Q: The target is a VOC domain-containing protein from a Marinimicrobia bacterium.

Target sequence: MKAPFRKSNHAAVLARDLTAARDFYETVMELELLDSSDEQLVFKTGDSFFYVVHDPDRTGTVLEFSVNDLDAAKDRLLNKGCRIIKWEGKGKDCYLQDPFGMIFNLWEENTEK

Starting minibinder: NLWEEEMKKLIPKLRKIIIRLYKEKGIEVPESILKEVEKEMIENPIPHINAFKYYLRQVEEKLKQ

Folding the sequences together gives this model.
């Protein structure tokens, strides 16, 4: 890999009940809702975005890192003790869990494309 | 394609958000940028859940330049 992993300003929470999550984030935390669907909520938070992604089996925070080469990063991380949570491919959700319990999405950021 | 119709519905919403992101940086968004994003959404439709993350990240990367 030619560059370090870069932390993204995007973050998500996995939630089983999007109706309850919407009520909490929109009315209790007063976050601004930009979009609502059966699978995801999108909130504007300061200079960034906060997502609530429906997951029937898991809850938790999903951080995000950008890389220049998604497939190379995947192989390297799997060889070093990460495991796949969900892998939908480039431009979609590509979640791993590190050996310490952090769930994160990988995003390929390639300025040459 | 079902995702194609989802993209058409999403275009006006993303257009408003992109204009807002540029305005927050003190910039009037060029119409060419809006048309480029909208063309890609129509020509390469993706699921709704992926579209927000994908296009917002693309726009944020453009704003860094």
């Amino acid at each position: 890999m030619k560059a370090p992993f870069r932390k993204s300003n995007h973050a998500a929470v996995l939630a089983r009940d999007l109706t309850a999550a919407r009520d909490f984030y929109e009315t209790v935390m007063e976050l601004e809702l930009l979009d609502s669907s059966d699978e995801q909520l999108v909130f504007k938070t300061g200079d960034s975005f906060f997502y609530v992604v429906h997951d029937p089996d898991r809850t938790g925070t999903v951080l995000e890192f950008s890389v220049n080469d998604l497939d190379a990063a995947k192989d390297r991380l799997l060889n070093k003790g990460c495991r796949i949570i969900k892998w939908e491919g480039k431009g979609k959700d590509c979640y791993l869990q590190d050996p310490f319990g952090m769930i994160f999405n990988l995003w390929e950021e390639n300025t040459e494309k | 394609n079902l995702w194609e119709e989802e993209m058409k519905k999403l275009i006006p919403k993303l257009r408003k958000i992109i204009i807002r992101l540029y305005k927050e940086k003190g910039i009037e968004v060029p119409e060419s940028i809006l048309k480029e994003v909208e063309k890609e959404m129509i020509e390469n439709p993706i699921p709704h859940i992926n579209a927000f993350k994908y296009y917002l990240r693309q726009v944020e990367e453009k704003l860094k330049q």

A: Every structure and outcome here is computed, and none has been confirmed by experiment.

Q: What is the predicted binding consequence of the binder swap K13D?

A: Reduced binding. K13, in helix 1, rests against target D35 and forms a salt bridge with it. Aspartate makes no lasting contact, and its negative charge probably repels D35. The starting design remains the reference, the best so far, on which each variant is built.

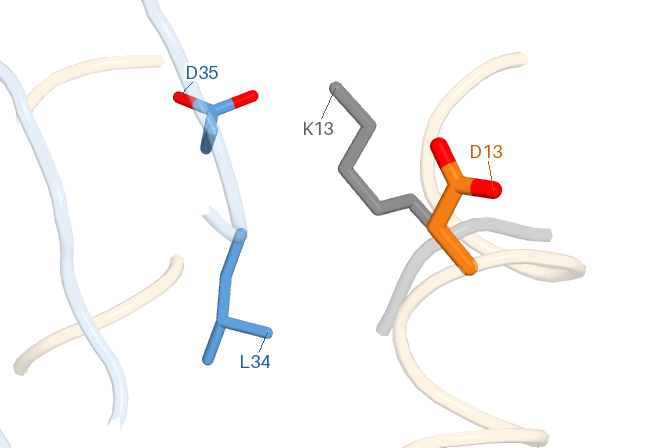
K13D near target L34 and D35, with the old side chain gray, the new one orange and target residues blue. Only one of the repeated predictions is pictured each time, with dashes for its possible hydrogen bonds; only those that persist from model to model count as bonds in the text.

Q: Is K13A/E24Q/H48Y deleterious to binding?

A: Yes, it is predicted to be. A13 and Q24 give up salt bridges to target D35 and K44, and binder K53 loses its bridge to target D93. Y48 keeps histidine's hydrogen bond to D35 and adds packing against target D35 and S37, apparently too little to compensate.

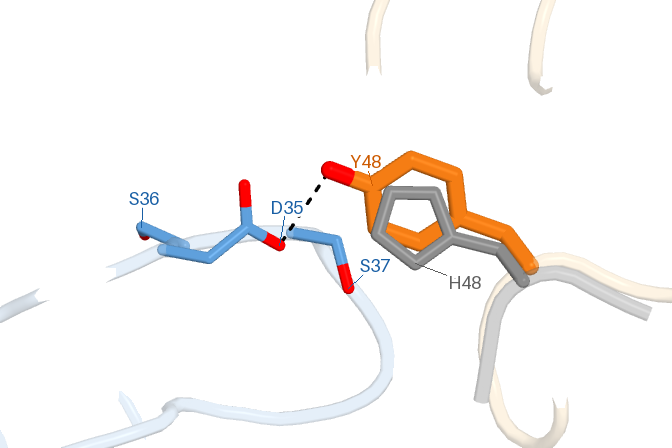
H48Y beside target D35, S36 and S37.

Q: Would I49L/F52E/L56M strengthen the binder's grip?

A: No, the predicted grip is far weaker, with no reliable placement on the target. In the reference, these helix 3 residues cover target E39 and Q40, D35 and V42, and F49, respectively. Replacing the F52 ring with an acid beside D35 is a plausible cause, though not isolated.

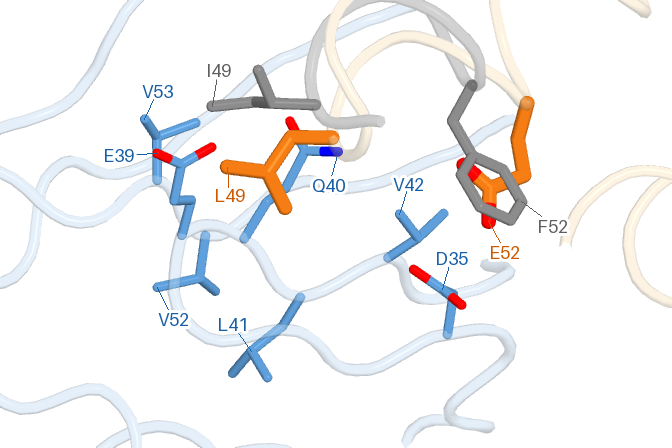
I49L and F52E laid onto the reference pose, near target D35, E39, Q40 and V42.

Q: How does E24L/I49F/R57Q affect binding?

A: Predicted binding falls sharply, and the pose becomes uncertain. The swaps remove the charges that pair with target K44 and E64, and put a bulky ring where I49 meets target E39 and Q40. Their effects cannot be separated.

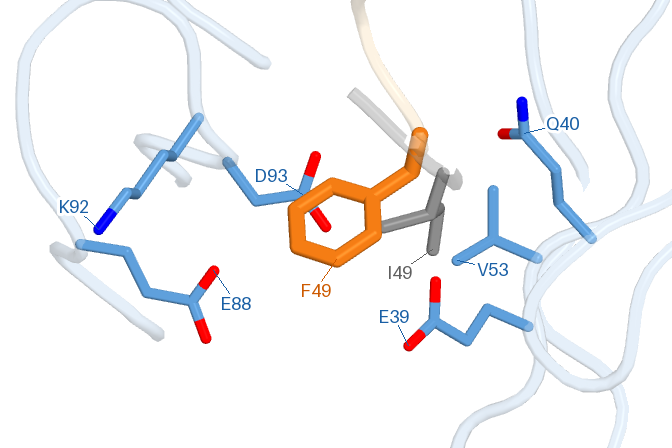
I49F near target E39, Q40 and K92.

Q: Does I17V/F52P/Y54D harm binding?

A: Yes, severely in the prediction, which finds no dependable pose. All three reduce side chains used for packing: I17 against target L34 and F49, F52 against target D35 and V42, and Y54 against target G91 and W107. Proline may also distort helix 3.

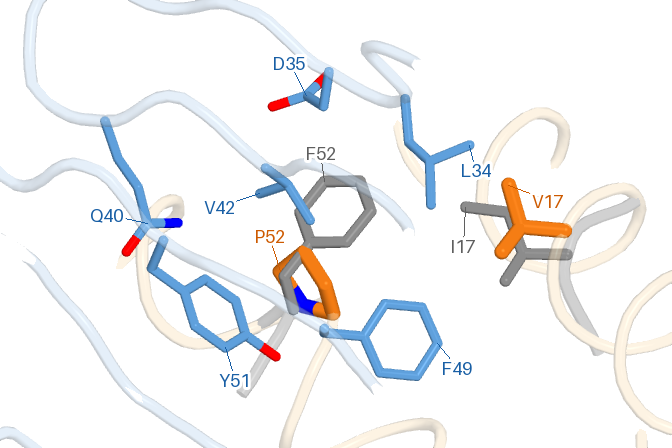
F52P and I17V laid onto the reference pose, near target L34, V42 and F49.

Q: Would E24K tighten the hold on the target?

A: No, the modelled hold weakens and the placement is unsure. E24 pairs with target K44, so lysine probably turns an attraction into a repulsion.

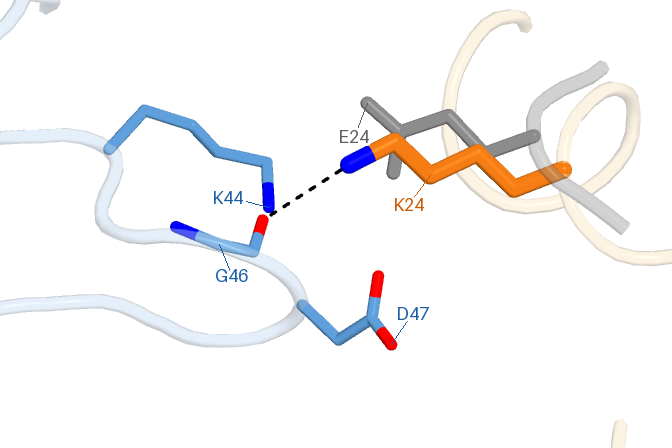
E24K near target K44 and D47.

Q: What does K53L do to binding?

A: It greatly reduces predicted binding, leaving no trustworthy pose. K53 lies against target Y51 and forms a salt bridge with target D93. Shorter, branched and uncharged, leucine probably suits this partly acidic site poorly.

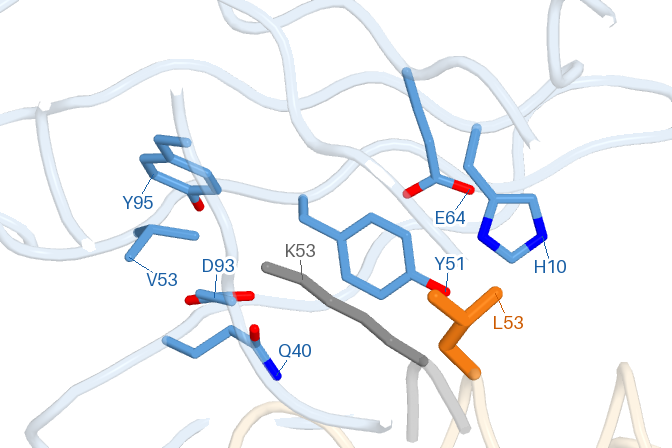
K53L laid onto the reference pose, near target Y51, E64 and D93.

Q: Is K53M/R57I detrimental?

A: Yes, computed binding is far poorer and the arrangement unresolved. Both positive charges facing target D93 and E64 disappear, and isoleucine may lack arginine's reach across target H10 and W107.

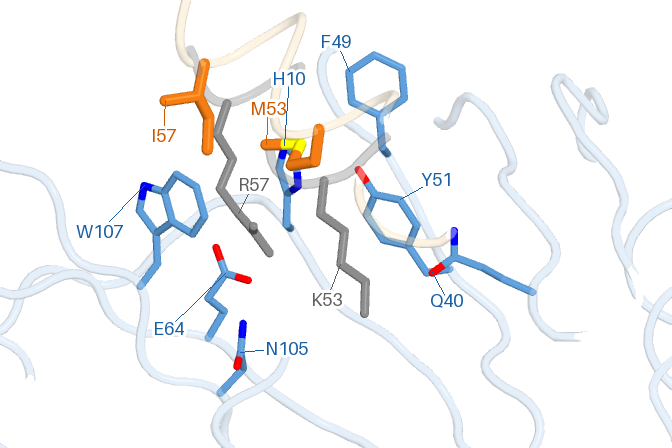
K53M and R57I laid onto the reference pose, near target H10, Y51, E64 and W107.

Q: Would H48F/Y54F strengthen binding?

A: No, it is expected to weaken, and the pose is doubtful. Phenylalanine cannot supply the side-chain hydrogen bond H48 offers target D35, and Y54, which lies against target G91 and W107, loses its hydroxyl. Either swap could matter.

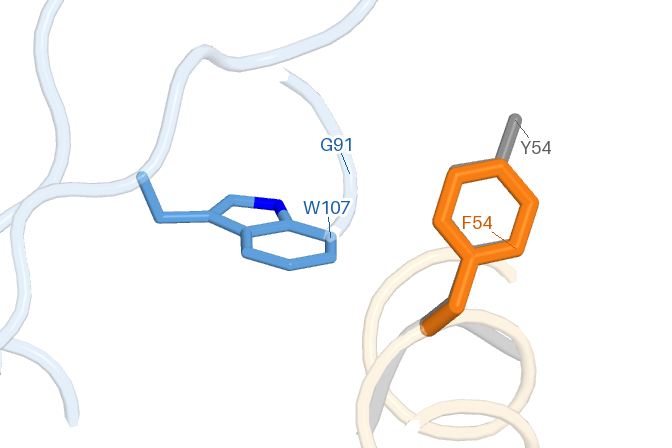
Y54F beside target G91 and W107.

Q: What is the binding consequence of I17K/E24L/E61K?

A: Much lower predicted binding, without a settled pose. E61K might relieve repulsion from target E109, but I17K brings a charge to the hydrophobic patch of target L34 and F49, and E24L removes the partner of target K44.

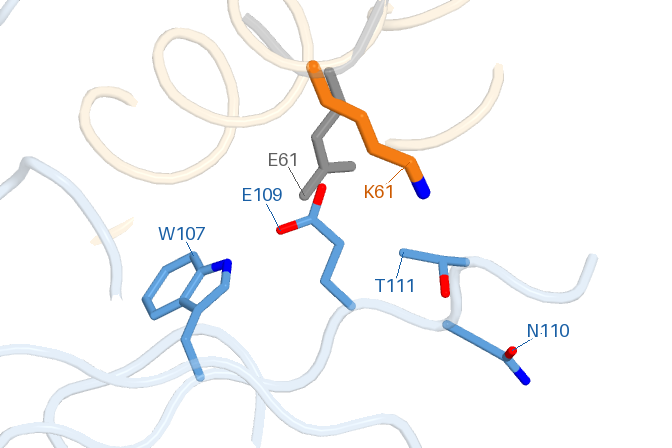
E61K near target W107, E109 and N110.

Q: Is E24Q/R57M deleterious?

A: No, it is predicted to be about neutral, so the reference stays. M57 still lies against target H10 and W107, while the salt bridges from binder positions 24, 53 and 57 all vanish. This suggests those bridges are dispensable here, and that packing matters more than charge at 57.

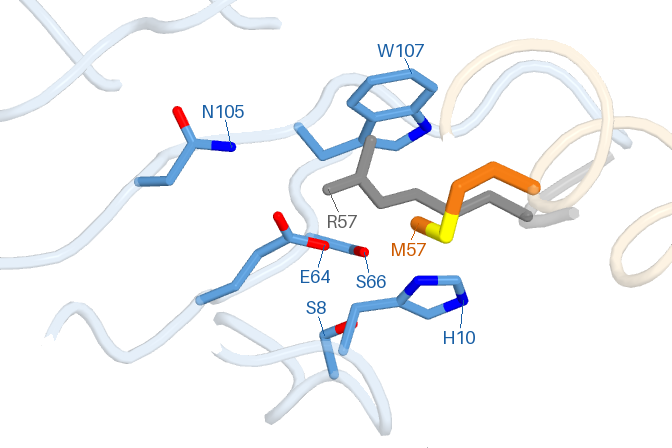
R57M among target H10, E64 and W107.

Q: Would L10K strengthen the grip?

A: Yes, predicted binding strengthens, and this variant becomes the reference. Neither side chain steadily touches the target, so the benefit seems indirect. Binder L21 gains packing with target L34 and K44, and binder N50 a hydrogen bond to target D93. Meanwhile, binder E24 loses its bridge to K44, and H48 its hydrogen bond to target D35.

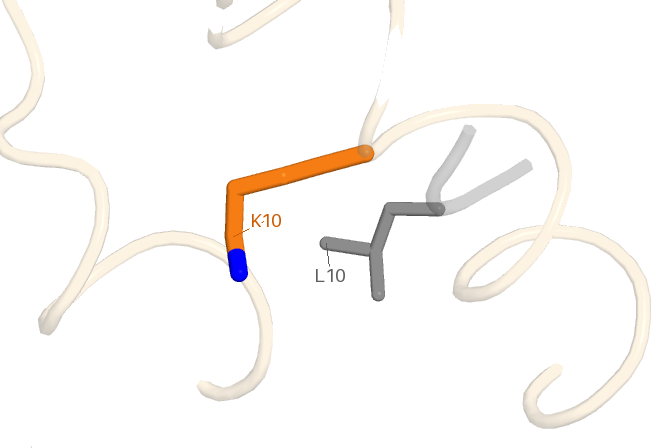
L10K, with no target residue near enough to draw.

Q: How does adding P45K/I49G affect binding?

A: Modelled binding improves, and both swaps join the reference. Loop position 45 only grazes target K92 either way, and glycine gives up isoleucine's packing and backbone hydrogen bond at target Q40. However, binder K10 replaces K13 as the salt-bridge partner of target D35, and binder L14 settles against D35 too. The binder may be seating differently, though neither swap alone can be credited.

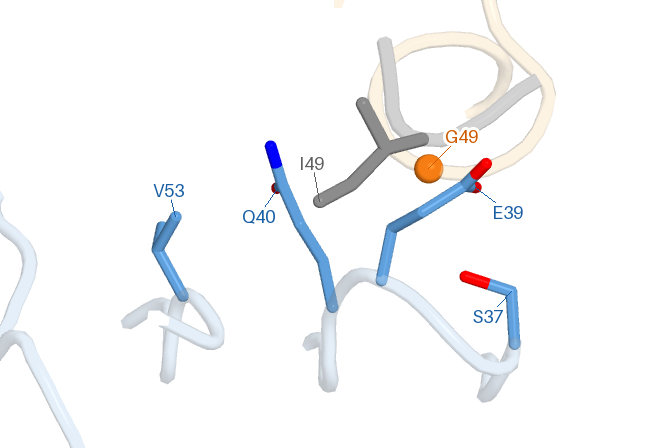
I49G near target S37, E39 and Q40.

Q: Does G49S hurt binding?

A: Yes, in the prediction. Serine restores a backbone hydrogen bond to target Q40, but binder L14 comes away from target D35. Perhaps glycine allows a fit worth more than that bond.

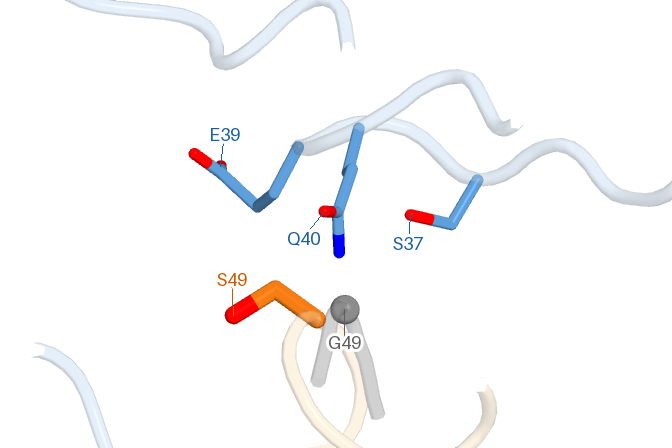
G49S near target S37, E39 and Q40.

Q: Would H48I/Q58G/Q65R give a firmer hold?

A: Yes, the computed hold is firmer, and all three carry forward. Unlike glutamine, R65 nestles against target K113 and makes a backbone hydrogen bond with it. Binder K64 also bonds to K113, and binder F52 gains packing against target D35. Position 48 still only brushes target S37 and E39, and 58 has no steady contact. The new contacts at the tail may explain the gain, but no swap is isolated.

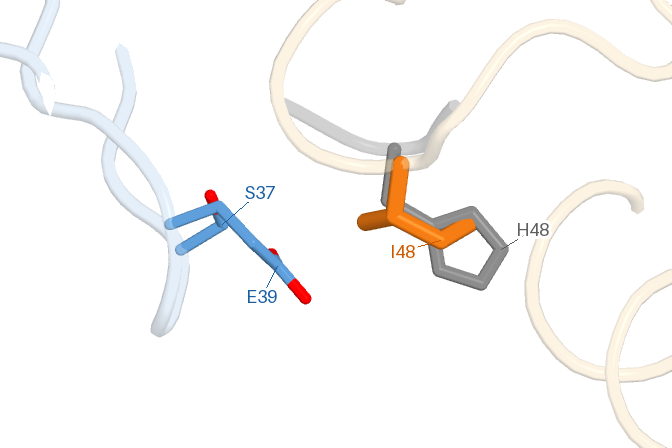
H48I near target S37 and E39.

Q: What does L14F do to binding?

A: It sharply reduces predicted binding. Phenylalanine touches target D35 as leucine does, but binder F52 loses contact with target D35 and F49. The larger ring plausibly displaces F52, and a new backbone bond from binder G49 to target Q40 does not make up for it.

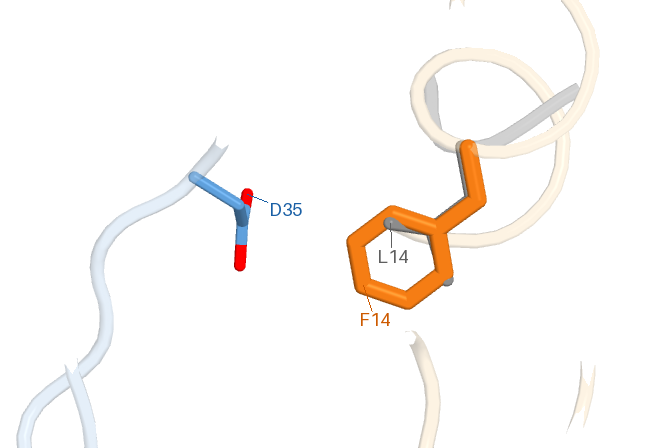
L14F beside target D35.

Q: Is K10N deleterious?

A: Yes, binding is expected to drop. K10 forms a salt bridge with target D35 and a hydrogen bond to the backbone of target S36, and the shorter, neutral asparagine makes neither. Binder K13 takes over both, but binder L14 and F52 leave D35, suggesting that lysine at 10 supports a better fit.

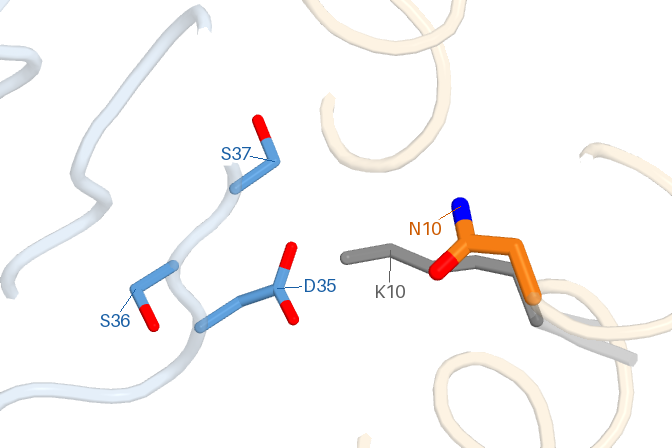
K10N near target D35, S36 and S37.

Q: Which design is best overall?

A: The one carrying L10K/P45K/H48I/I49G/Q58G/Q65R, with a confidently modelled interface and far better predicted binding than the start.

Its sequence: NLWEEEMKKKIPKLRKIIIRLYKEKGIEVPESILKEVEKEMIENKIPIGNAFKYYLRGVEEKLKR

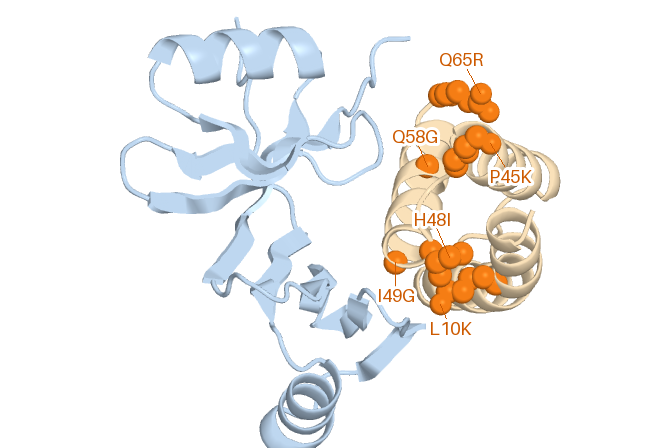
The final complex, with the target pale blue, the binder pale orange and side chains that differ from the start as orange spheres.

Q: What does this target want from a binder?

A: The predictions favor surrounding target D35 with lysine at binder position 10, leucine at 14 and phenylalanine at 52. The binder's hydrophobic I17, L21, F52 and L56 together cover target L34, V42 and F49, while binder R20 pairs with target E32, though none of these is swapped alone.

In helix 3, they favor glycine over serine at 49, lysine at 53 and a long side chain at 57. In the best design, binder K53 and R57 both lie against target H10 and W107 and pair with target E64. At the tail, binder K64 pairs with target E109 and joins R65 in holding target K113.

They disfavor an acid at binder position 13, lysine at 24, asparagine at 10, phenylalanine at 14 and leucine at 53. Charge or proline in the hydrophobic patch also looks costly, although that evidence comes only from combined swaps.